# Side-chain replacements in a minibinder for a bacterial phospholipid-binding protein

The target is a bacterial phospholipid-binding protein of the PBP family.

Target sequence: MKVKMMAMMVLAWMMSWALPVAAGDLELRSPAFADGGRIPLRYVMPAAGGNNLSLALTWTGVPDRARSLALSVVDPHPVANNWLHWLVVDIPPEVGGLKEGASGRSMPRGCRELLNSFGFRGYGGPQPPRGTGDHPYVVTLYALDRDRLAIGDQAGLEGFLRAVRGHVLEKATLTGYFGR

Starting binder: MLTKKEKKKDKRYREIRKEEKIFQKIMKILRKRMKELEKEIKKNGGNKELVKELRELRRIRDKLIKEYGP

All structures and binding outcomes here are computed, and none has been checked by experiment.

## Helix 1 and the C-terminal tail

Problem: How does the starting binder fare with tyrosine in place of Ile16, tryptophan in place of Phe23 and tryptophan in place of Pro70?

Solution: Predicted binding is greatly reduced, and the mutant has no reliable placement. Originally, Ile16 rests on target Pro129 and Thr132, Phe23 on Trp83, and Pro70 on Ala80 and Trp83. Each replacement adds bulk, so crowding is plausible, though none can be singled out.

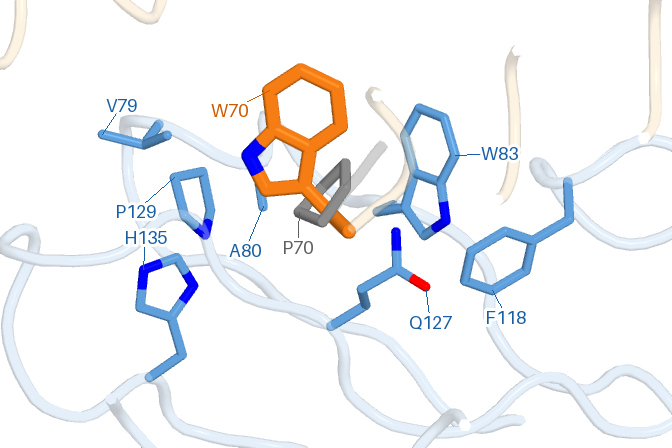
Tryptophan (orange) in place of Pro70 (gray), with target residues including Ala80, Trp83 and Gln127 in blue. Dashes in these pictures mark polar contacts in a single prediction; a bond that most other predictions lack is treated as absent in the text.

Problem: What follows from arginine in place of Tyr13, serine in place of Gln24 and glutamate in place of Ile65?

Solution: Predicted binding is sharply reduced, leaving no dependable complex. Tyr13 ordinarily lies against target His77, Val79 and Thr132, and Ile65 against Phe118. Charges probably suit these largely nonpolar contacts poorly, and serine may be too short for Gln24's hydrogen bonds to target Asn81 and the Ala80 backbone.

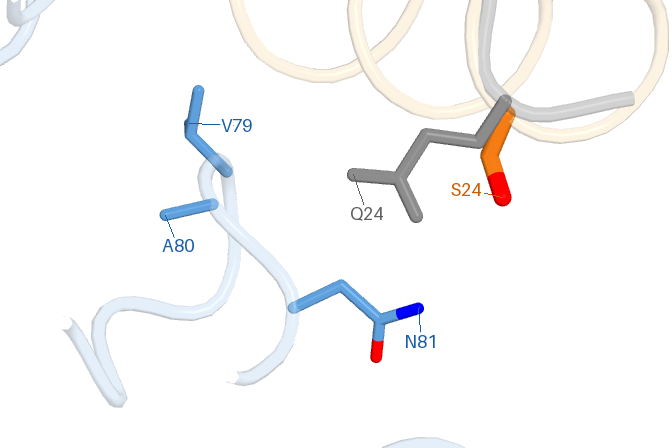
Serine in place of Gln24, overlaid on the starting pose beside target Val79, Ala80 and Asn81.

Problem: What does leucine in place of Phe23 do alone?

Solution: It greatly reduces predicted binding, and the binder's position becomes uncertain. Leucine is hydrophobic too, but lacks the flat ring that Phe23 sets against target Trp83. Shape apparently matters here.

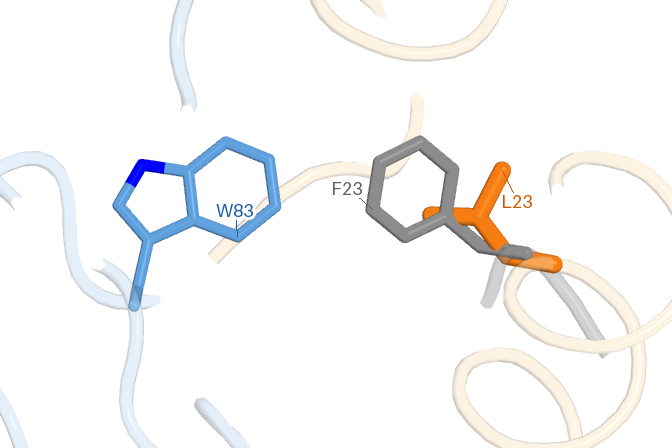
Leucine in place of Phe23, overlaid on the starting pose beside target Trp83.

Problem: And lysine in place of Tyr13?

Solution: Predicted binding is again much reduced, with no trustworthy docking. A flexible, charged chain probably cannot cover target His77, Val79 and Thr132 as the tyrosine ring does.

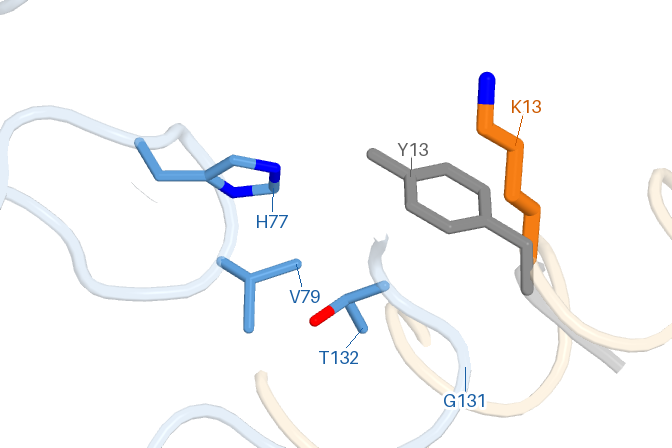
Lysine in place of Tyr13, overlaid on the starting pose near target His77, Val79 and Thr132.

Problem: What happens with methionine in place of Gly69, in the tail?

Solution: The mutant's predicted binding is greatly reduced, and no convincing pose emerges. The backbone of Gly69 hydrogen-bonds to target Gln127. Glycine allows turns that other residues resist, so methionine may distort or crowd the tail.

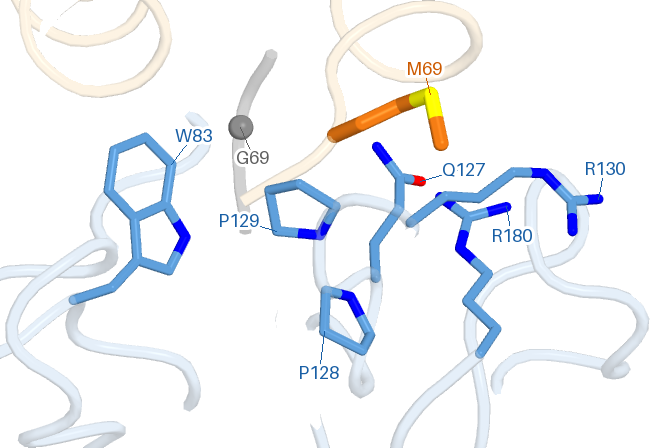
Methionine in place of Gly69, near target Trp83, Gln127, Pro128 and Pro129.

Problem: How does the binder respond to lysine in place of Tyr13, glycine in place of Arg17 and phenylalanine in place of Ile65?

Solution: Predicted binding is heavily reduced, without a settled arrangement. Lys13 is enough to do this alone, so little is learned about removing Arg17's side chain from target Val79 or enlarging Ile65 beside target Phe118.

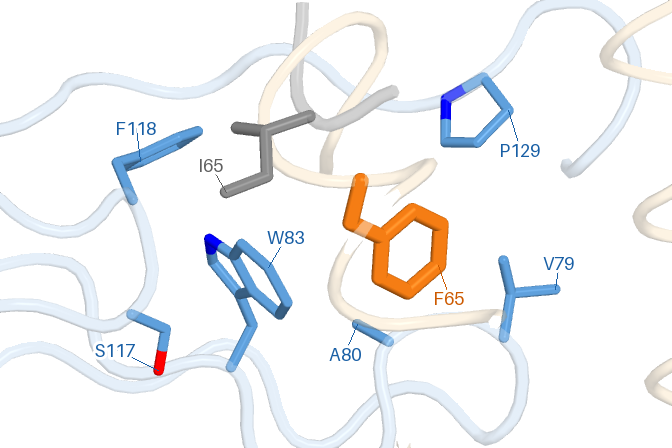
Phenylalanine in place of Ile65, with target Trp83, Ser117 and Phe118 among the residues drawn.

## Along the face of helix 1

Problem: What is the effect of alanine in place of Met27?

Solution: Predicted binding is greatly improved, and this mutant becomes the current lead. Met27 makes no consistent target contact, and Ala27 only grazes target Phe118. The differences lie elsewhere: binder Arg12 gains a hydrogen bond to the target's Arg130 backbone, Tyr13 reaches Pro78, and Ile16 trades Thr132 for Val79, while Glu20 leaves Val79 and Pro129. Removing bulk may let the helix seat better while alanine keeps it helical.

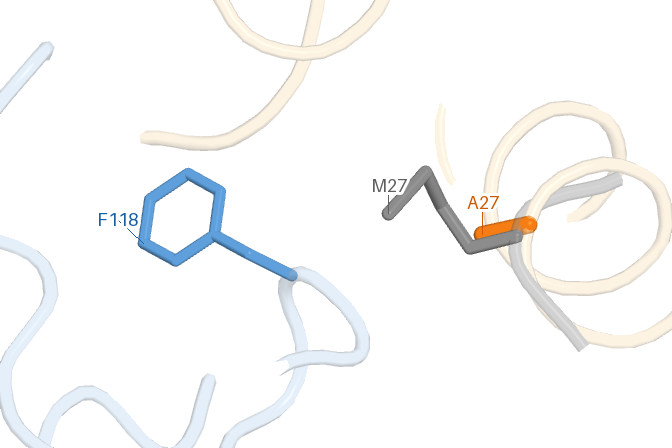
Alanine in place of Met27 beside target Phe118, with the earlier binder overlaid on the mutant's pose.

Problem: How does the current lead fare with lysine in place of Arg12, arginine in place of Tyr13 and leucine in place of Glu20?

Solution: A large reduction in predicted binding results. Lys12 only brushes target Arg130 and Gly131, whose backbone Arg12 hydrogen-bonds. Arg13 keeps target Val79 but gives up His77, Pro78 and Thr132. Leu20 adds target Val79 to its Trp83 contact, and binder Gln24 loses a bond to the target's Ser117 backbone. Given the result with Lys13, the missing ring is a likely contributor.

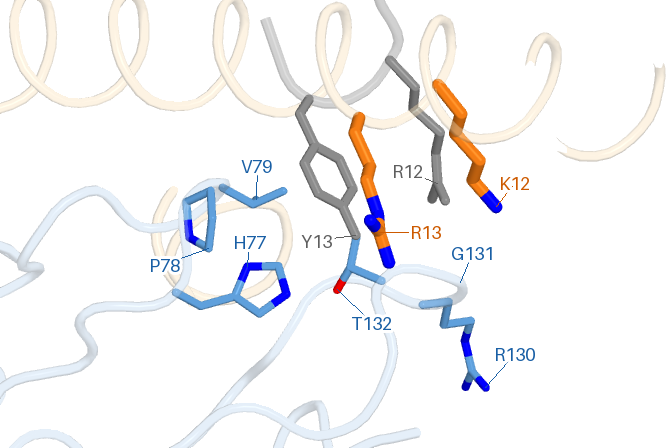
Arginine in place of Tyr13 and lysine in place of Arg12, near target His77, Val79, Arg130 and Thr132.

## The tail and the middle of helix 1

Problem: What does valine in place of Pro70 do to the current lead?

Solution: Predicted binding is greatly reduced, and the complex is no longer well defined. Pro70 nestles against target Ala80 and Trp83 while its backbone hydrogen-bonds to His85 and Gln127. In this setting, proline's rigidity may help hold the tail there.

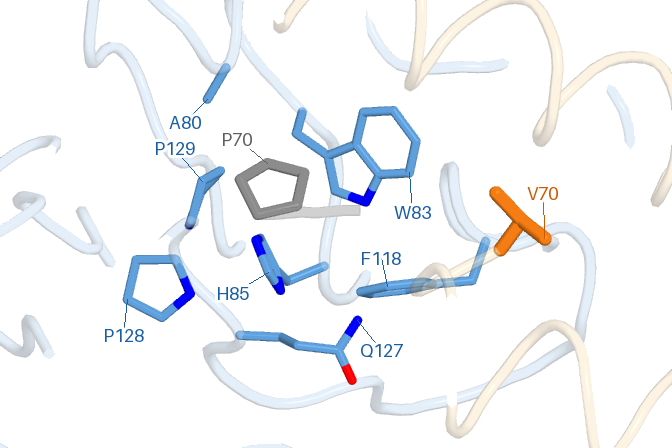
Valine in place of Pro70, overlaid on the earlier pose near target Ala80, Trp83, His85 and Gln127.

Problem: What comes of asparagine in place of Glu20, lysine in place of Arg31 and valine in place of Lys35?

Solution: Predicted binding is improved, and all three replacements are carried forward. Asn20 lies on target Val79, whereas Glu20 lies on Trp83. Arg31 sits near the like charge of target Arg121; Lys31 keeps the Leu115 contact and adds Gly119 without that close approach. Val35 meets target Gln154, where Lys35 has no lasting partner. Binder Gln24 also gains bonds to the target's Val79 and Ala80 backbone, while Arg12 loses its bond to Arg130. Less repulsion and added packing could both help, but the credit cannot be divided.

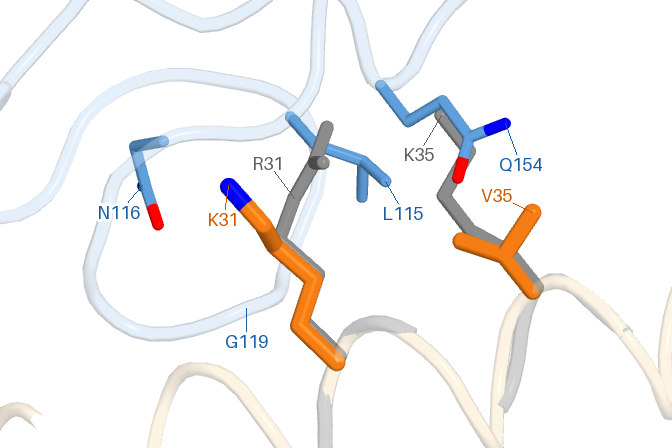
Lysine in place of Arg31 and valine in place of Lys35 near target Leu115, Gly119 and Gln154, with the earlier binder overlaid on the mutant's pose.

Problem: Now what about glutamate in place of Arg12, alanine in place of Ile16 and valine in place of Pro70?

Solution: This combination improves predicted binding and becomes the current lead. Neither residue at position 12 holds a target contact, and Ala16 merely skims target Pro129 and Thr132, which Ile16 presses against. Val70 keeps proline's contacts, adding target Asp75 and a backbone hydrogen bond to His85. Binder Asn20 gains target Pro129, Gln24 bonds to Asn81 instead of Ala80, and Lys31 bonds to the Asn116 backbone, though Gly69 releases Gln127.

Valine alone has the opposite effect in the previous lead, so its value depends on the surrounding sequence. A smaller residue at 16 might give the tail room, but no mutant tests this separately.

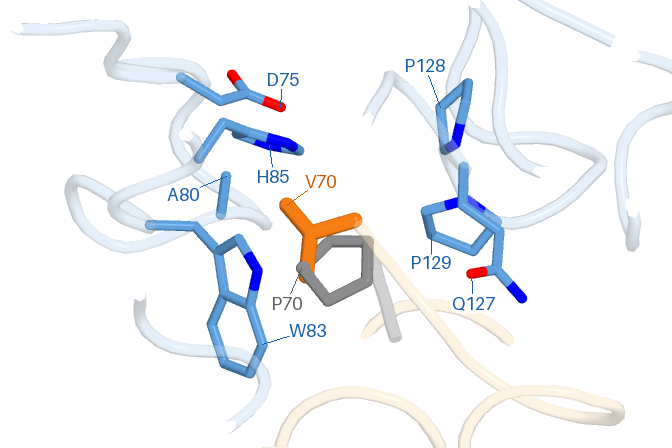
Valine in place of Pro70, among target Asp75, Ala80, Trp83, His85 and Gln127.

Problem: What results from glycine in place of Ala27, aspartate in place of Glu38 and glutamine in place of Val70?

Solution: Predicted binding is greatly reduced, with no credible placement. Glycine may loosen the helix, aspartate may fall short of Glu38's salt bridge to target Arg121, and polar glutamine may fit poorly against target Ala80 and Trp83. Any of these could be responsible.

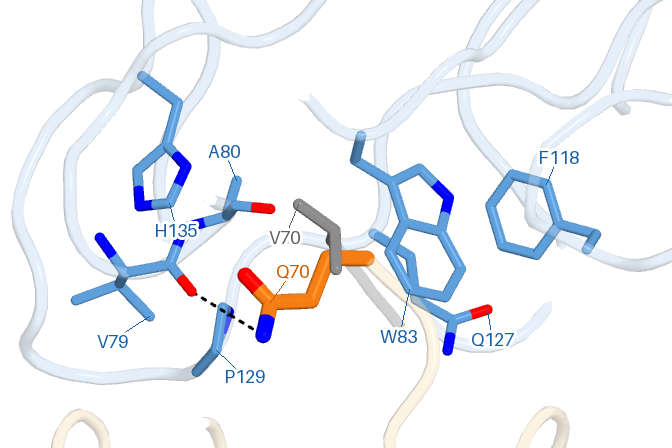
Glutamine in place of Val70, near target Ala80, Trp83 and Gln127.

## Charged positions on both helices

Problem: What does glutamine in place of Glu53, on helix 2, do?

Solution: Predicted binding is essentially unchanged, and the current lead stays. Neither side chain engages the target, so this charge seems unimportant.

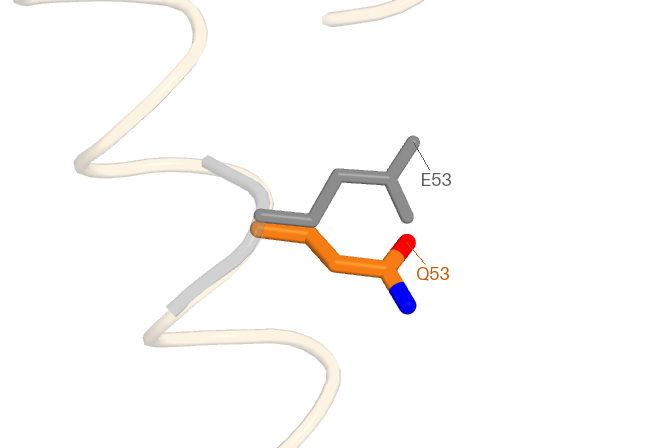
Glutamine in place of Glu53, with no target residue near enough to draw.

Problem: And asparagine in place of Lys39, on helix 1?

Solution: The replacement leaves predicted binding about the same and is not kept. Both residues only graze target Gln154. Binder Lys31 loses its bond to the target's Asn116 backbone at no evident cost.

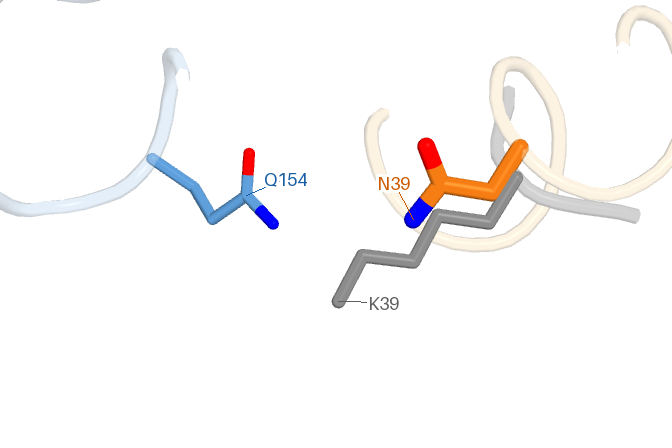
Asparagine in place of Lys39, beside target Gln154.

Problem: What is the effect of methionine in place of Arg61, on helix 2?

Solution: Predicted binding is strongly reduced. Arg61 lies against target Gly119 and hydrogen-bonds to its backbone, whereas methionine has no side-chain donor and makes no lasting contact. The salt bridge from binder Glu38 to target Arg121 also disappears, as does Lys31's contact with Gly119, and new tail bonds to target Gln127 do not compensate. Arg61 appears to anchor this side of the interface.

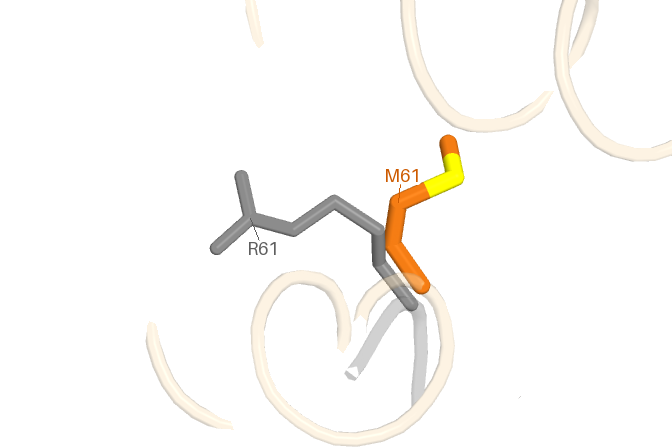
Methionine in place of Arg61, with the earlier binder overlaid on the mutant's pose and no target residue near enough to draw.

Problem: What happens with glutamine in place of Arg14, on helix 1?

Solution: Predicted binding is practically unchanged, so Arg14 remains. Neither residue has a steady partner on the target, which probably explains the tolerance.

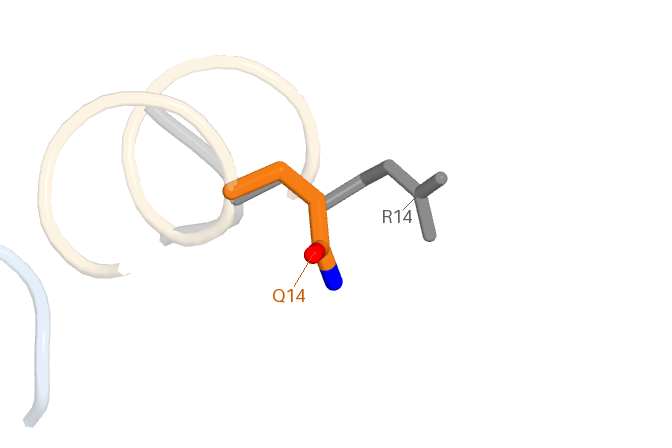
Glutamine in place of Arg14, with no target residue near enough to draw.

Problem: How does the current lead fare with methionine in place of Ala27, phenylalanine in place of Arg61 and tyrosine in place of Lys66?

Solution: Predicted binding is greatly reduced. Met27 loses alanine's light touch on target Trp83 and Ser117, and Phe61 only brushes target Phe118 and Gly119, without arginine's hydrogen bond. Tyr66 gains packing on target Ala47 and a backbone bond to Gln127, but binder Gln24 loses its bonds to target Val79 and Asn81. Earlier single replacements make positions 27 and 61 the likely causes, leaving tyrosine's effect unknown.

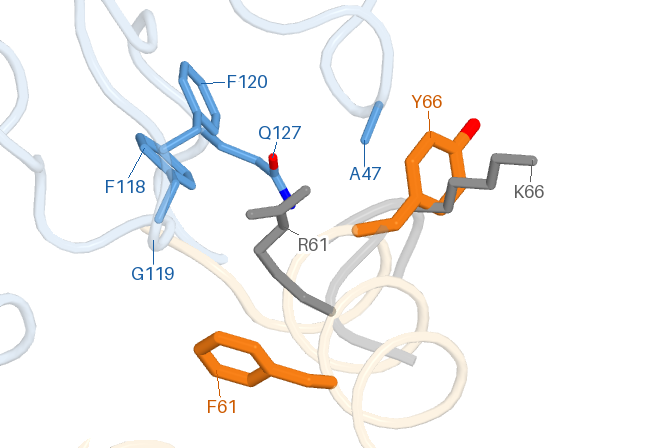
Phenylalanine in place of Arg61 and tyrosine in place of Lys66, near target Ala47, Phe118, Gly119 and Gln127.

## What the target wants from a binder

The best design carries Glu12, Ala16, Asn20, Ala27, Lys31, Val35 and Val70. Its interface is modelled with confidence, and its predicted binding is greatly improved over the start.

Final binder: MLTKKEKKKDKEYREARKENKIFQKIAKILKKRMVELEKEIKKNGGNKELVKELRELRRIRDKLIKEYGV

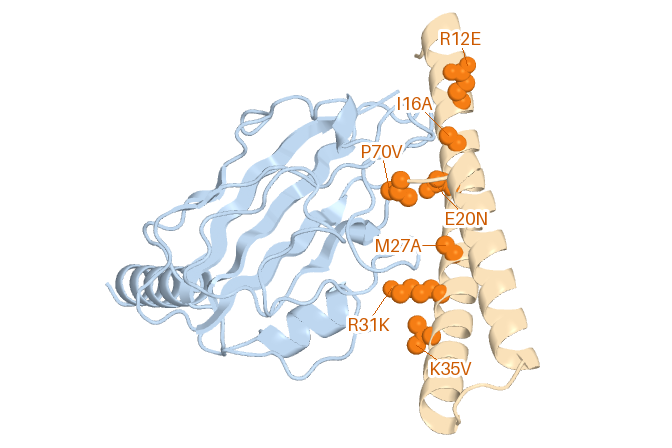
The final complex, with the target pale blue, the binder pale orange and side chains that differ from the start as orange spheres.

The predictions favor aromatic rings at binder position 13, over target His77, Val79 and Thr132, and at 23, against Trp83. They favor small alanine at 27, glycine at 69, and arginine at 61 to bond with the target's Gly119 backbone.

Other features of the best design are not tested singly. Binder Arg17 and Asn20 cover target Val79, Gln24 bonds to Asn81 and the Val79 backbone, Lys31 lies on Leu115, Val35 meets Gln154, Glu38 pairs with Arg121, and Ile65 rests on Phe118. The tail's backbone bonds to target Gln127 and His85, and position 70 seems to need a compact nonpolar side chain, with proline or valine suiting different surrounding sequences.

Binder positions 14, 39 and 53 tolerate the neutral polar replacements tried. The predictions argue against a positive charge at 13, leucine at 23, methionine at 27 or 69, and a nonpolar side chain at 61.